# Reading a minibinder interface on an NYN domain-containing protein

The surface this binder covers consists of two helical stretches and a neighbouring loop on an NYN domain-containing protein. It mixes hydrophobic side chains with acidic and basic ones. The 68-residue minibinder meets it with its second helix, its third helix and the loop between them.

Target sequence: MDIKNQKIALLVDGDNAQAKLIDLILEEASKYGKVTIRRVYGDWTTQHMNHWKSLLNEMAFNPIQKFSYTTGKNSTDSALIIDAMDILHDNLVDGFCIVSSDSDYTGLAKRIREDGIFVMGIGEQKTPNAFVKSCEIFTYVENLEPKAEMPAKKEAEKKQVEKAPINIKLINKAYDMSINESNEAYISTLGINLRKLDPSFDVRTYGCKTLTQFFSKLRNFVVVDNVVNGLNNPLVKKK

Starting binder: MSEEERIRAEIRRLVPRLREALERGDDEAFMEVYLEIVLLSFEVPGAEPSAEVRELAARGRAQRRARQ

The two are predicted to dock like this:
Amino acid sequence: MDIKNQKIALLVDGDNAQAKLIDLILEEASKYGKVTIRRVYGDWTTQHMNHWKSLLNEMAFNPIQKFSYTTGKNSTDSALIIDAMDILHDNLVDGFCIVSSDSDYTGLAKRIREDGIFVMGIGEQKTPNAFVKSCEIFTYVENLEPKAEMPAKKEAEKKQVEKAPINIKLINKAYDMSINESNEAYISTLGINLRKLDPSFDVRTYGCKTLTQFFSKLRNFVVVDNVVNGLNNPLVKKK
Amino acid sequence: MSEEERIRAEIRRLVPRLREALERGDDEAFMEVYLEIVLLSFEVPGAEPSAEVRELAARGRAQRRARQ
């Protein structure tokens, strides 16, 4: 089944997500299917959740109250986990997008994948690797924020992150997995294999919009146009 | 006994508690036991809750929705 025809449950941990980003988060999840379930979990009796309420109504998100009676447990993640398992067992969706920057959802993500169901995550770069690696795709919120809205100091720090060292071992491994009989690799195949090796791989980290643009900047690779009937399916080869 | 066998045994011991909480309409106890079963199942690769647990969960959801 085509992933674009997939129904997605978007489950947001309201304690660990930024309300101001909710529209960008919904837009990102929508790349992978129709977001039919939209829920934010938290303690809606507190004042700090009030800024969420107008945004949620406007965007048709459903506020879900966390468990108030579980002592010594993280009640927000407990409510999200139970709801996700209910959604999974009732076969309501074809995939999940879990929005959190902490590792409490690692077990949930692994379980969804074990059932053969698509699972992605959205969170901050500080998200522990255990959760990132448990997802099929992981998007850092830092790659969603418009750069023009950042203060100059934060913009400089983001630029240094965007120039973070390229993991050439990862790139070479994905290339080796992707080459055909002519020792060339389609950009599309490279994208698939990069995500298999690293769910958080994202060309936006490097200031690029496309994988073609990304590979064009690498000294050890050449992007070769492959135009057939007006459709370009670029190839990559090592120099 | 393997850790997987121990976990499966613990899940089986919890199912009567889940059923009893559902039958008496105790949503809090039900959710606590159900959460414990779910979290234990995460420790065993490929372990899904049994058909009985899934049916009890569906009945519990219906009861909670009726009370809201």
């Amino acid at each position: 089944m085509d992933i674009k025809n997939q129904k997605i449950a978007l489950l947001v941990d309201g304690d660990n997500a930024q309300a101001k980003l909710i529209d960008l988060i919904l837009e990102e999840a929508s790349k992978y299917g129709k977001v039919t379930i939209r829920r934010v979990y938290g303690d809606w009796t507190t004042q700090h959740m009030n800024h969420w309420k107008s945004l949620l109504n406007e965007m048709a998100f459903n506020p879900i109250q966390k468990f108030s009676y579980t002592t010594g447990k993280n009640s927000t993640d407990s409510a999200l986990i139970i709801d996700a398992m209910d959604i999974l067992h009732d076969n309501l969706v074809d995939g999940f997008c879990i929005v959190s920057s902490d590792s409490d959802y690692t077990g949930l993500a692994k379980r969804i994948r074990e059932d053969g169901i698509f699972v992605m995550g959205i969170g901050e770069q500080k998200t522990p690797n255990a959760f990132v690696k448990s997802c099929e795709i992981f998007t850092y919120v830092e790659n969603l924020e418009p750069k023009a809205e950042m203060p100059a100091k934060k913009e400089a720090e983001k630029k240094q992150v965007e120039k973070a060292p390229i993991n050439i071992k990862l790139i070479n491994k994905a290339y080796d997995m992707s080459i055909n009989e002519s020792n060339e690799a389609y950009i599309s195949t490279l994208g698939i294999n990069l995500r298999k090796l690293d769910p958080s791989f994202d060309v936006r980290t490097y200031g690029c919009k496309t994988l073609t643009q990304f590979f064009s900047k690498l000294r050890n690779f050449v992007v070769v146009d492959n135009v057939v009937n007006g459709l370009n399916n670029p190839l990559v080869k090592k120099k | 006994m393997s850790e997987e066998e121990r976990i499966r045994a613990e899940i089986r011991r919890l199912v009567p508690r889940l059923r009893e909480a559902l039958e008496r309409g105790d949503d809090e106890a039900f959710m606590e036991v159900y959460l414990e079963i779910v979290l234990l199942s995460f420790e065993v690769p490929g372990a899904e809750p049994s058909a009985e647990v899934r049916e009890l969960a569906a009945r519990g959801r219906a009861q909670r929705r009726a009370r809201q």

Nobody has measured binding here, and all structures and outcomes come from a prediction model. Each step modifies the incumbent, meaning the best design so far, and is compared with it. Substitutions always refer to the binder.

## Step 1: L35P+R61Y

L35 in helix 2 rests on target S78 and I82, while R61 in helix 3 forms salt bridges with target D86 and D90. The predicted verdict is greatly reduced binding. The variant has no reliable placement on the target. Proline probably disrupts the helix, and tyrosine cannot replace the positive charge, but their shares are inseparable.

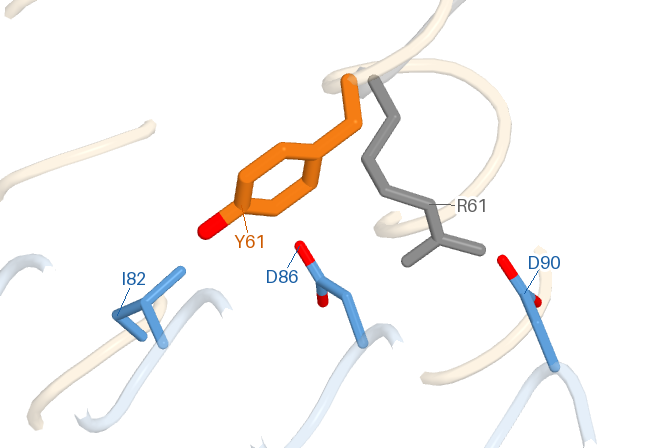
R61Y laid onto the earlier design's pose near target I82, D86 and D90, with the old side chain gray, the new one orange and target residues blue. These views use one predicted model apiece and draw its polar contacts as dashes; the text goes by what most predictions agree on, which may be fewer bonds.

## Step 2: Y34F+E48K

Y34 in helix 2 contacts target I82 and hydrogen-bonds to D86. Loop residue E48 sits near the target's similarly charged D115. Modelled affinity, with the incumbent as reference, decreases. F34 keeps I82 but loses the hydrogen bond, while K48 and binder R64 gain salt bridges to D115 and D86, respectively. The missing hydroxyl may outweigh those gains, though neither substitution is tested alone.

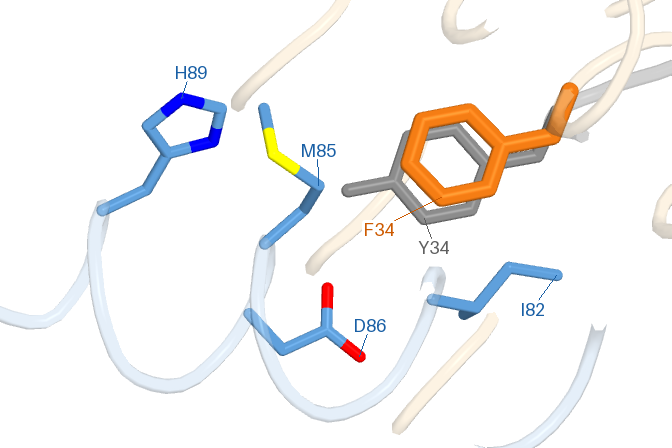
Y34F beside target I82, M85, D86 and H89.

## Step 3: L35K+A47R

L35 lies against target S78 and I82, and the backbone of loop residue A47 hydrogen-bonds to target R111. Under this pair, computed affinity moves sharply downward. K35 leaves I82 for N74 and the T76 backbone, and binder V38 loses target M85. R47 pairs with target E114 but also approaches the positive K110. Placing a charge at a hydrophobic contact is a plausible cost at position 35.

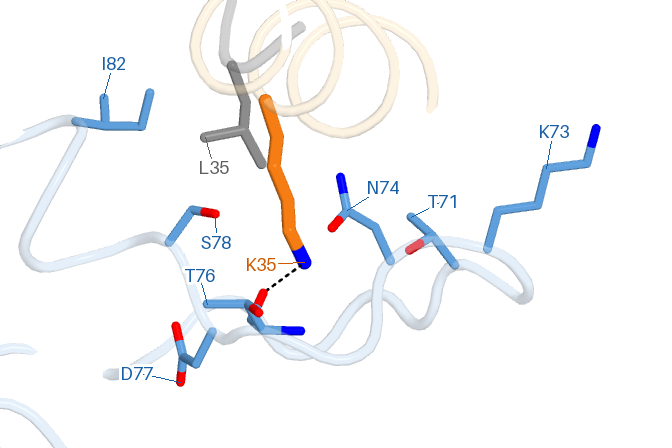
L35K with target T71, K73, N74, T76, D77, S78 and I82.

## Step 4: F42Q

F42 in helix 2 nestles among target I81, M85, G107, L108 and R111. With this one modification, predicted affinity falls steeply. The model can no longer settle on a bound arrangement. A flexible, polar amide is presumably a poor substitute for a flat ring in this largely nonpolar pocket.

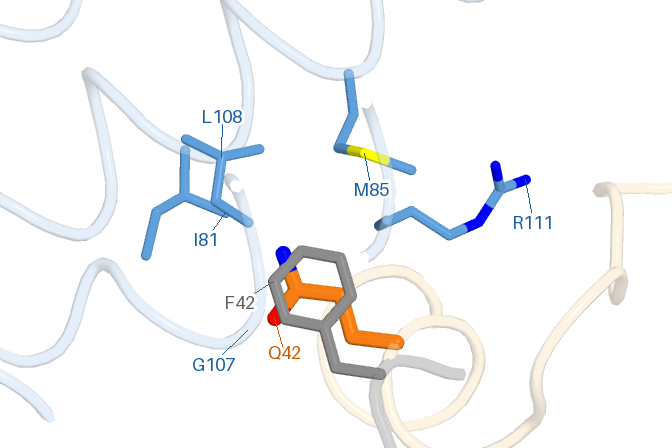
F42Q among target I81, M85, G107, L108 and R111.

## Step 5: E28A

E28 in helix 2 leans on Y69 in the target's loop. Here's the takeaway: predicted binding holds roughly steady, so the incumbent stays. A28 only grazes Y69, which suggests that the glutamate's contact contributes little.

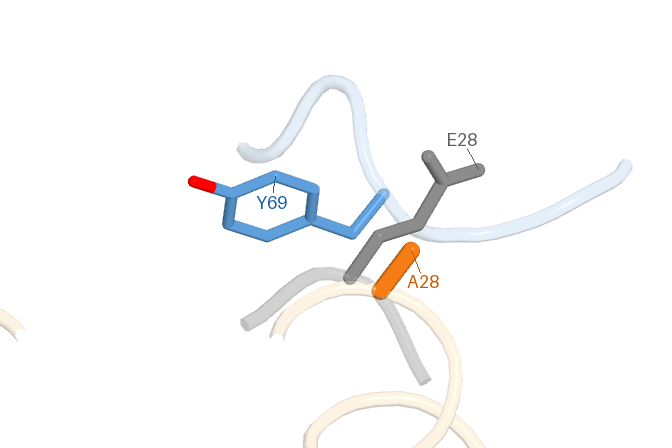
E28A next to target Y69.

## Step 6: F42A+R61Q

F42 fills the pocket by target M85 and L108, and R61 pairs with target D86 and D90. The expected affinity trails the incumbent's by a wide margin. No dependable complex emerges. Alanine would leave the pocket mostly empty and glutamine cannot form salt bridges. Since replacing F42 alone was already so costly, this says little about R61.

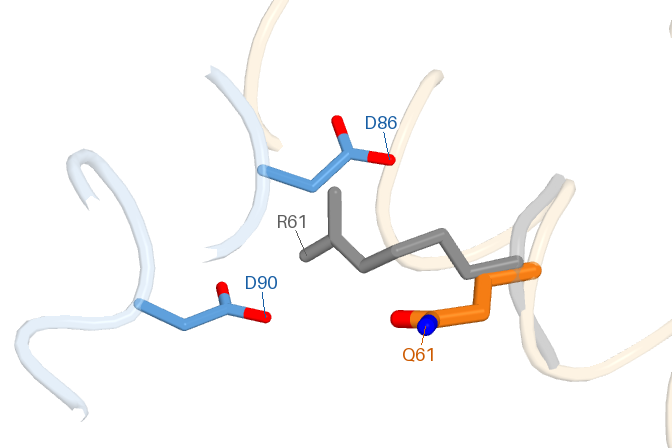
R61Q laid onto the earlier design's pose, facing target D86 and D90.

## Step 7: L35F+V38I

L35 touches target S78 and I82, and V38, a helical turn away, touches M85. The computed verdict is improved binding, and this pair enters the incumbent. F35 adds I81 to its contacts and I38 adds I82. Together, the larger side chains probably cover the target's hydrophobic helix face more completely.

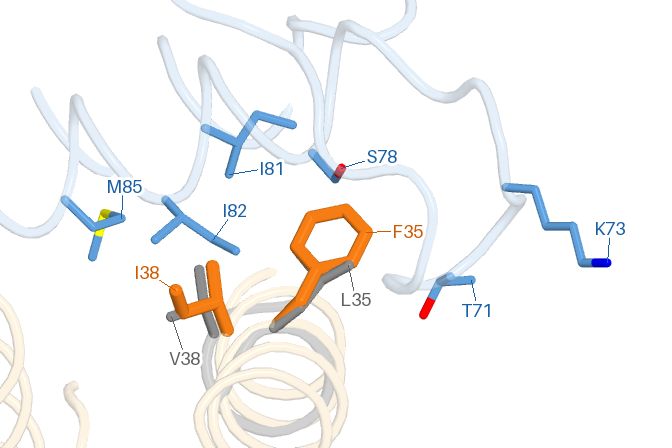
L35F+V38I against target T71, K73, S78, I81, I82 and M85.

## Step 8: E28D+I38V

E28 contacts target Y69, and I38 spans target I82 and M85. Relative to the incumbent, predicted affinity decreases. D28 still meets Y69, but V38 makes only glancing contact with I81 and M85. Isoleucine's extra carbon seems useful, although aspartate, a poor helix former, could also be responsible.

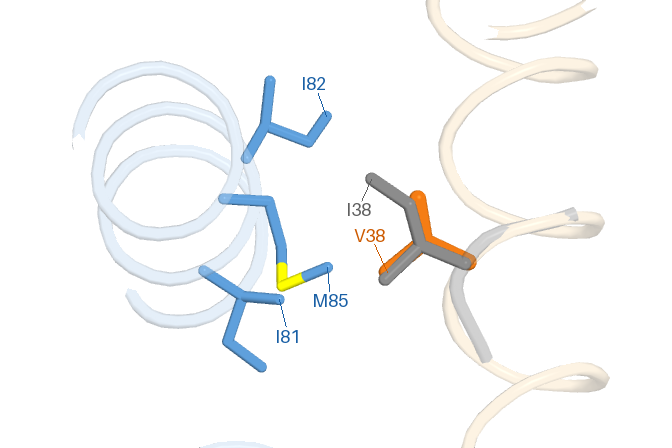
I38V near target I81, I82 and M85.

## Step 9: E28W+F42W

E28 sits against target Y69, and F42 occupies its pocket. With both changed to tryptophan, modelled affinity moves far downward. W28 contacts Y69 and gains a backbone hydrogen bond to it, while W42 reaches the same residues as phenylalanine. Binder A47, however, loses its hydrogen bond to target R111. The larger ring may displace the binder's loop, but the contacts hardly explain so large a drop.

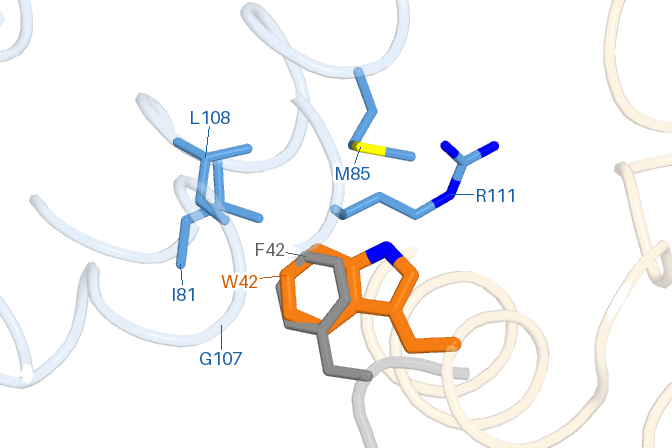
F42W among target I81, M85, G107, L108 and R111.

## Step 10: E28D+F35M

E28 meets target Y69, and F35 covers target S78, I81 and I82. Once the binder carries these substitutions, its expected affinity falls. D28 just brushes Y69, and M35 keeps the ring's partners. A flexible chain may fit them less snugly, though E28D again clouds the reading.

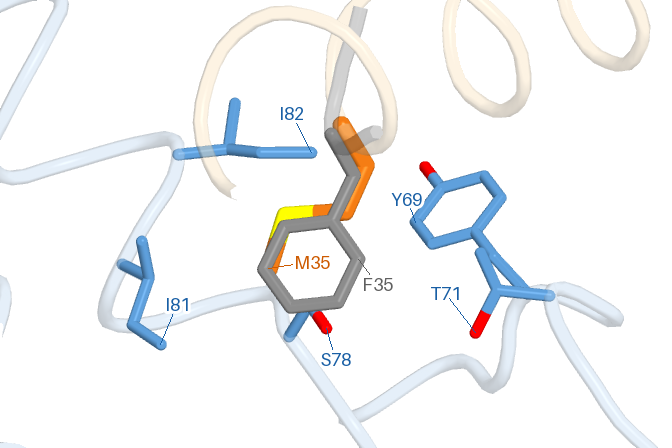
F35M with target Y69, T71, S78, I81 and I82.

## Step 11: E28L+R65H

E28 touches target Y69, whereas R65 in helix 3 has no lasting contact with the target. The takeaway is that computed binding stays about level, and neither substitution is kept. L28 skims S68, H65 remains unengaged, and binder F35 picks up Y69. Both substituted positions appear peripheral.

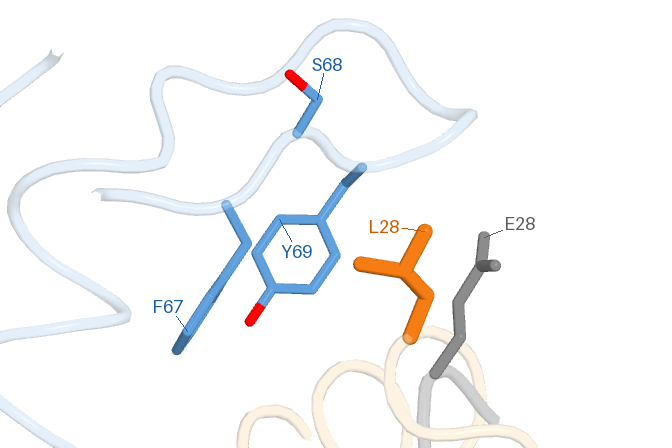
E28L beside target F67, S68 and Y69.

## Step 12: E28D+F35W

E28 rests on target Y69, and F35 on target S78, I81 and I82. The predicted affinity of this variant trails that of the incumbent. D28 loses steady contact, while W35 extends to T76 and binder M31 meets Y69. Wider reach does not secure a better result. Tryptophan may be too bulky, but every E28D variant has fared worse, so the aspartate is also a suspect.

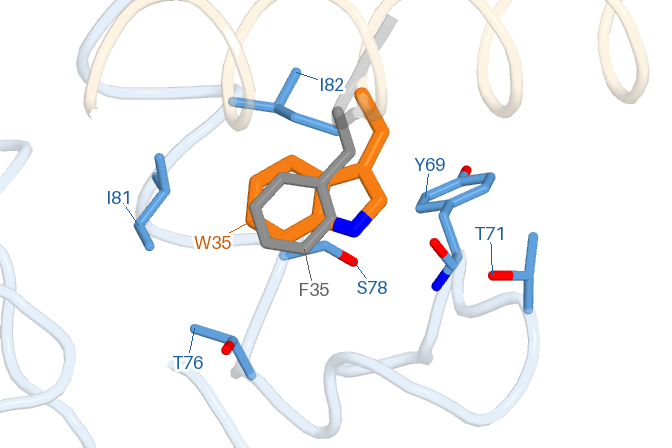
F35W with target Y69, T71, T76, S78, I81 and I82.

## Step 13: E28A+M31L

E28 contacts target Y69, and M31 in helix 2 lies between target F67 and I82. The modelled verdict is improved binding, making this the new incumbent. A28 lightly touches S68 and Y69, and L31 retains only F67, so the contacts do not explain the gain. E28A was neutral on the starting design, which hints at a role for the less flexible leucine, but the background has since changed.

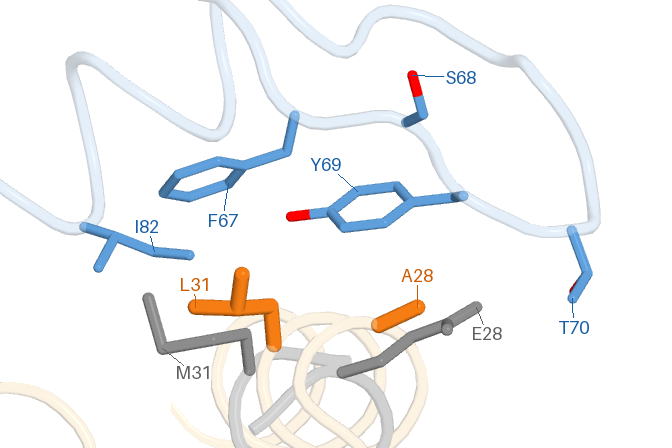
E28A+M31L near target F67, S68, Y69, T70 and I82.

## Step 14: A28V+F42L

A28 grazes target S68 and Y69, while F42 sits in the pocket. Against the incumbent, computed affinity decreases greatly. V28 makes the same faint contacts, but L42 no longer reaches I81 or L108. The likely explanation is that leucine, though hydrophobic, cannot fill the space as the ring does.

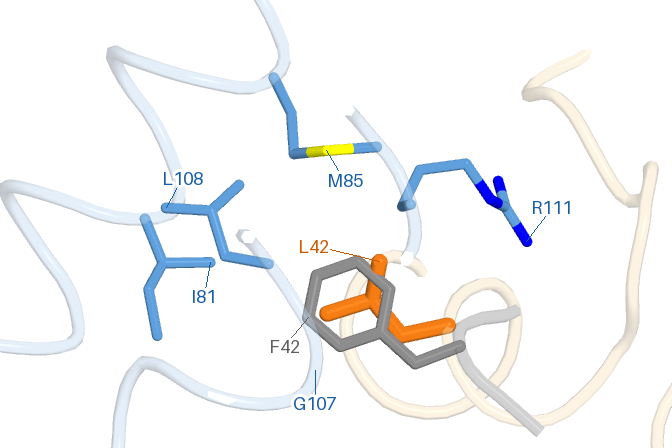
F42L among target I81, M85, G107, L108 and R111.

## Step 15: L31A+A47R

L31 touches target F67, and A47 bonds through its backbone to target R111. Under these substitutions, predicted affinity scarcely moves, and the incumbent stands. A31 still meets F67. R47 keeps the backbone bond and gains a salt bridge to E114, but sits near K110, and binder G46 loses its bond to E114. Gains and losses may cancel. Tolerance of A47R here points toward L35K as the main problem in step 3.

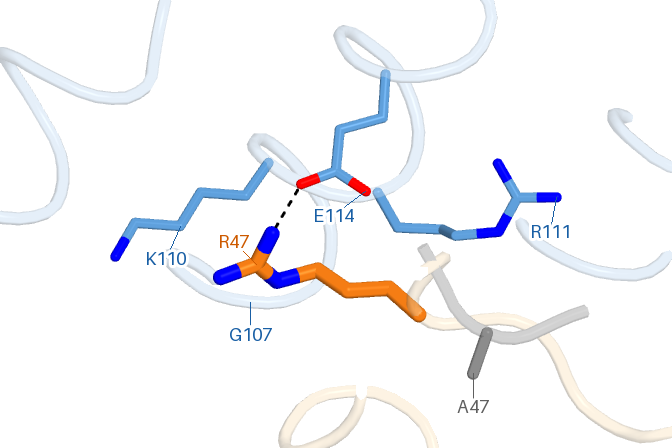
A47R with the old binder laid onto the new pose, near target G107, K110, R111 and E114.

## Step 16: E48H

E48 holds a negative charge close to target D115. With histidine in its place, expected affinity rises, and the substitution joins the incumbent. H48 hydrogen-bonds to H89 and D115 and lies against R111. Binder S41 and V44 gain backbone hydrogen bonds to R111, while G46 loses its bond to E114. Exchanging repulsion for well-placed polar contacts probably helps. Lysine also removed the repulsion in step 2, but Y34F obscures its effect.

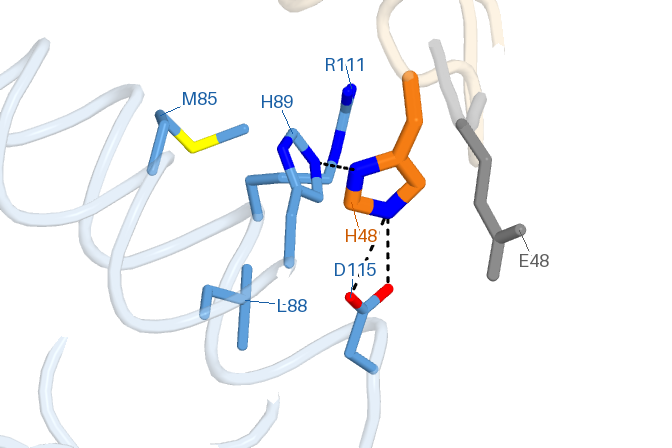
E48H among target M85, L88, H89, R111 and D115.

## Step 17: F42I+R61Y

F42 fills the pocket and makes a backbone hydrogen bond to target R111, while R61 bridges target D86 and D90. The takeaway here is that modelled binding deteriorates severely. I42 misses I81 and L108, Y61 offers a hydrogen bond to D86 in place of the salt bridges, and binder I38 loses I82. Both substitutions plausibly contribute.

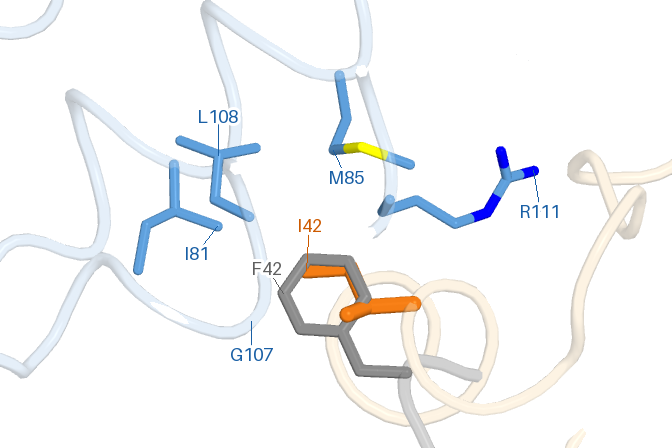
F42I among target I81, M85, G107, L108 and R111.

## The resulting design

The best design is the step 16 incumbent, E28A+M31L+L35F+V38I+E48H. It is predicted to bind far better than the start, and the model is confident in its interface.

Final binder: MSEEERIRAEIRRLVPRLREALERGDDAAFLEVYFEIILLSFEVPGAHPSAEVRELAARGRAQRRARQ

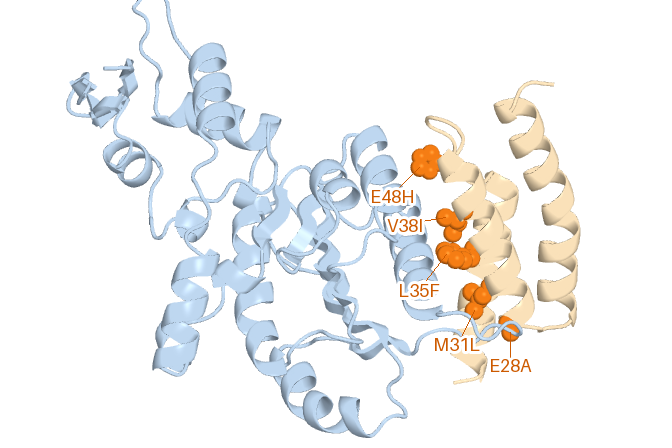
The final complex, with the target pale blue, the binder pale orange and side chains that differ from the start as orange spheres.

## What this target wants

The predictions favor a hydrophobic helix 2 face over target I81, I82 and M85. Its anchor is binder F42, reaching toward target G107 and L108. Every variant replacing it fares far worse, whether with a polar, small, aliphatic or larger aromatic residue, though only glutamine was tested alone. F35 and I38 are the preferred pair alongside it, with L31 against target F67.

Around that core, the model favors matched polar partners: binder Y34 for target D86, R61 for D86 and D90, and H48 for H89 and D115. The evidence for H48 is direct, whereas Y34 and R61 were only changed in pairs. Backbone hydrogen bonds from the binder's loop to target R111 also look worth preserving.

Binder position 28 appears to need little, and alanine suffices. The predictions argue against proline or lysine at 35, an acid facing target D115 and, more tentatively, aspartate at 28. They also give no reason to add bulk merely to touch more of the target.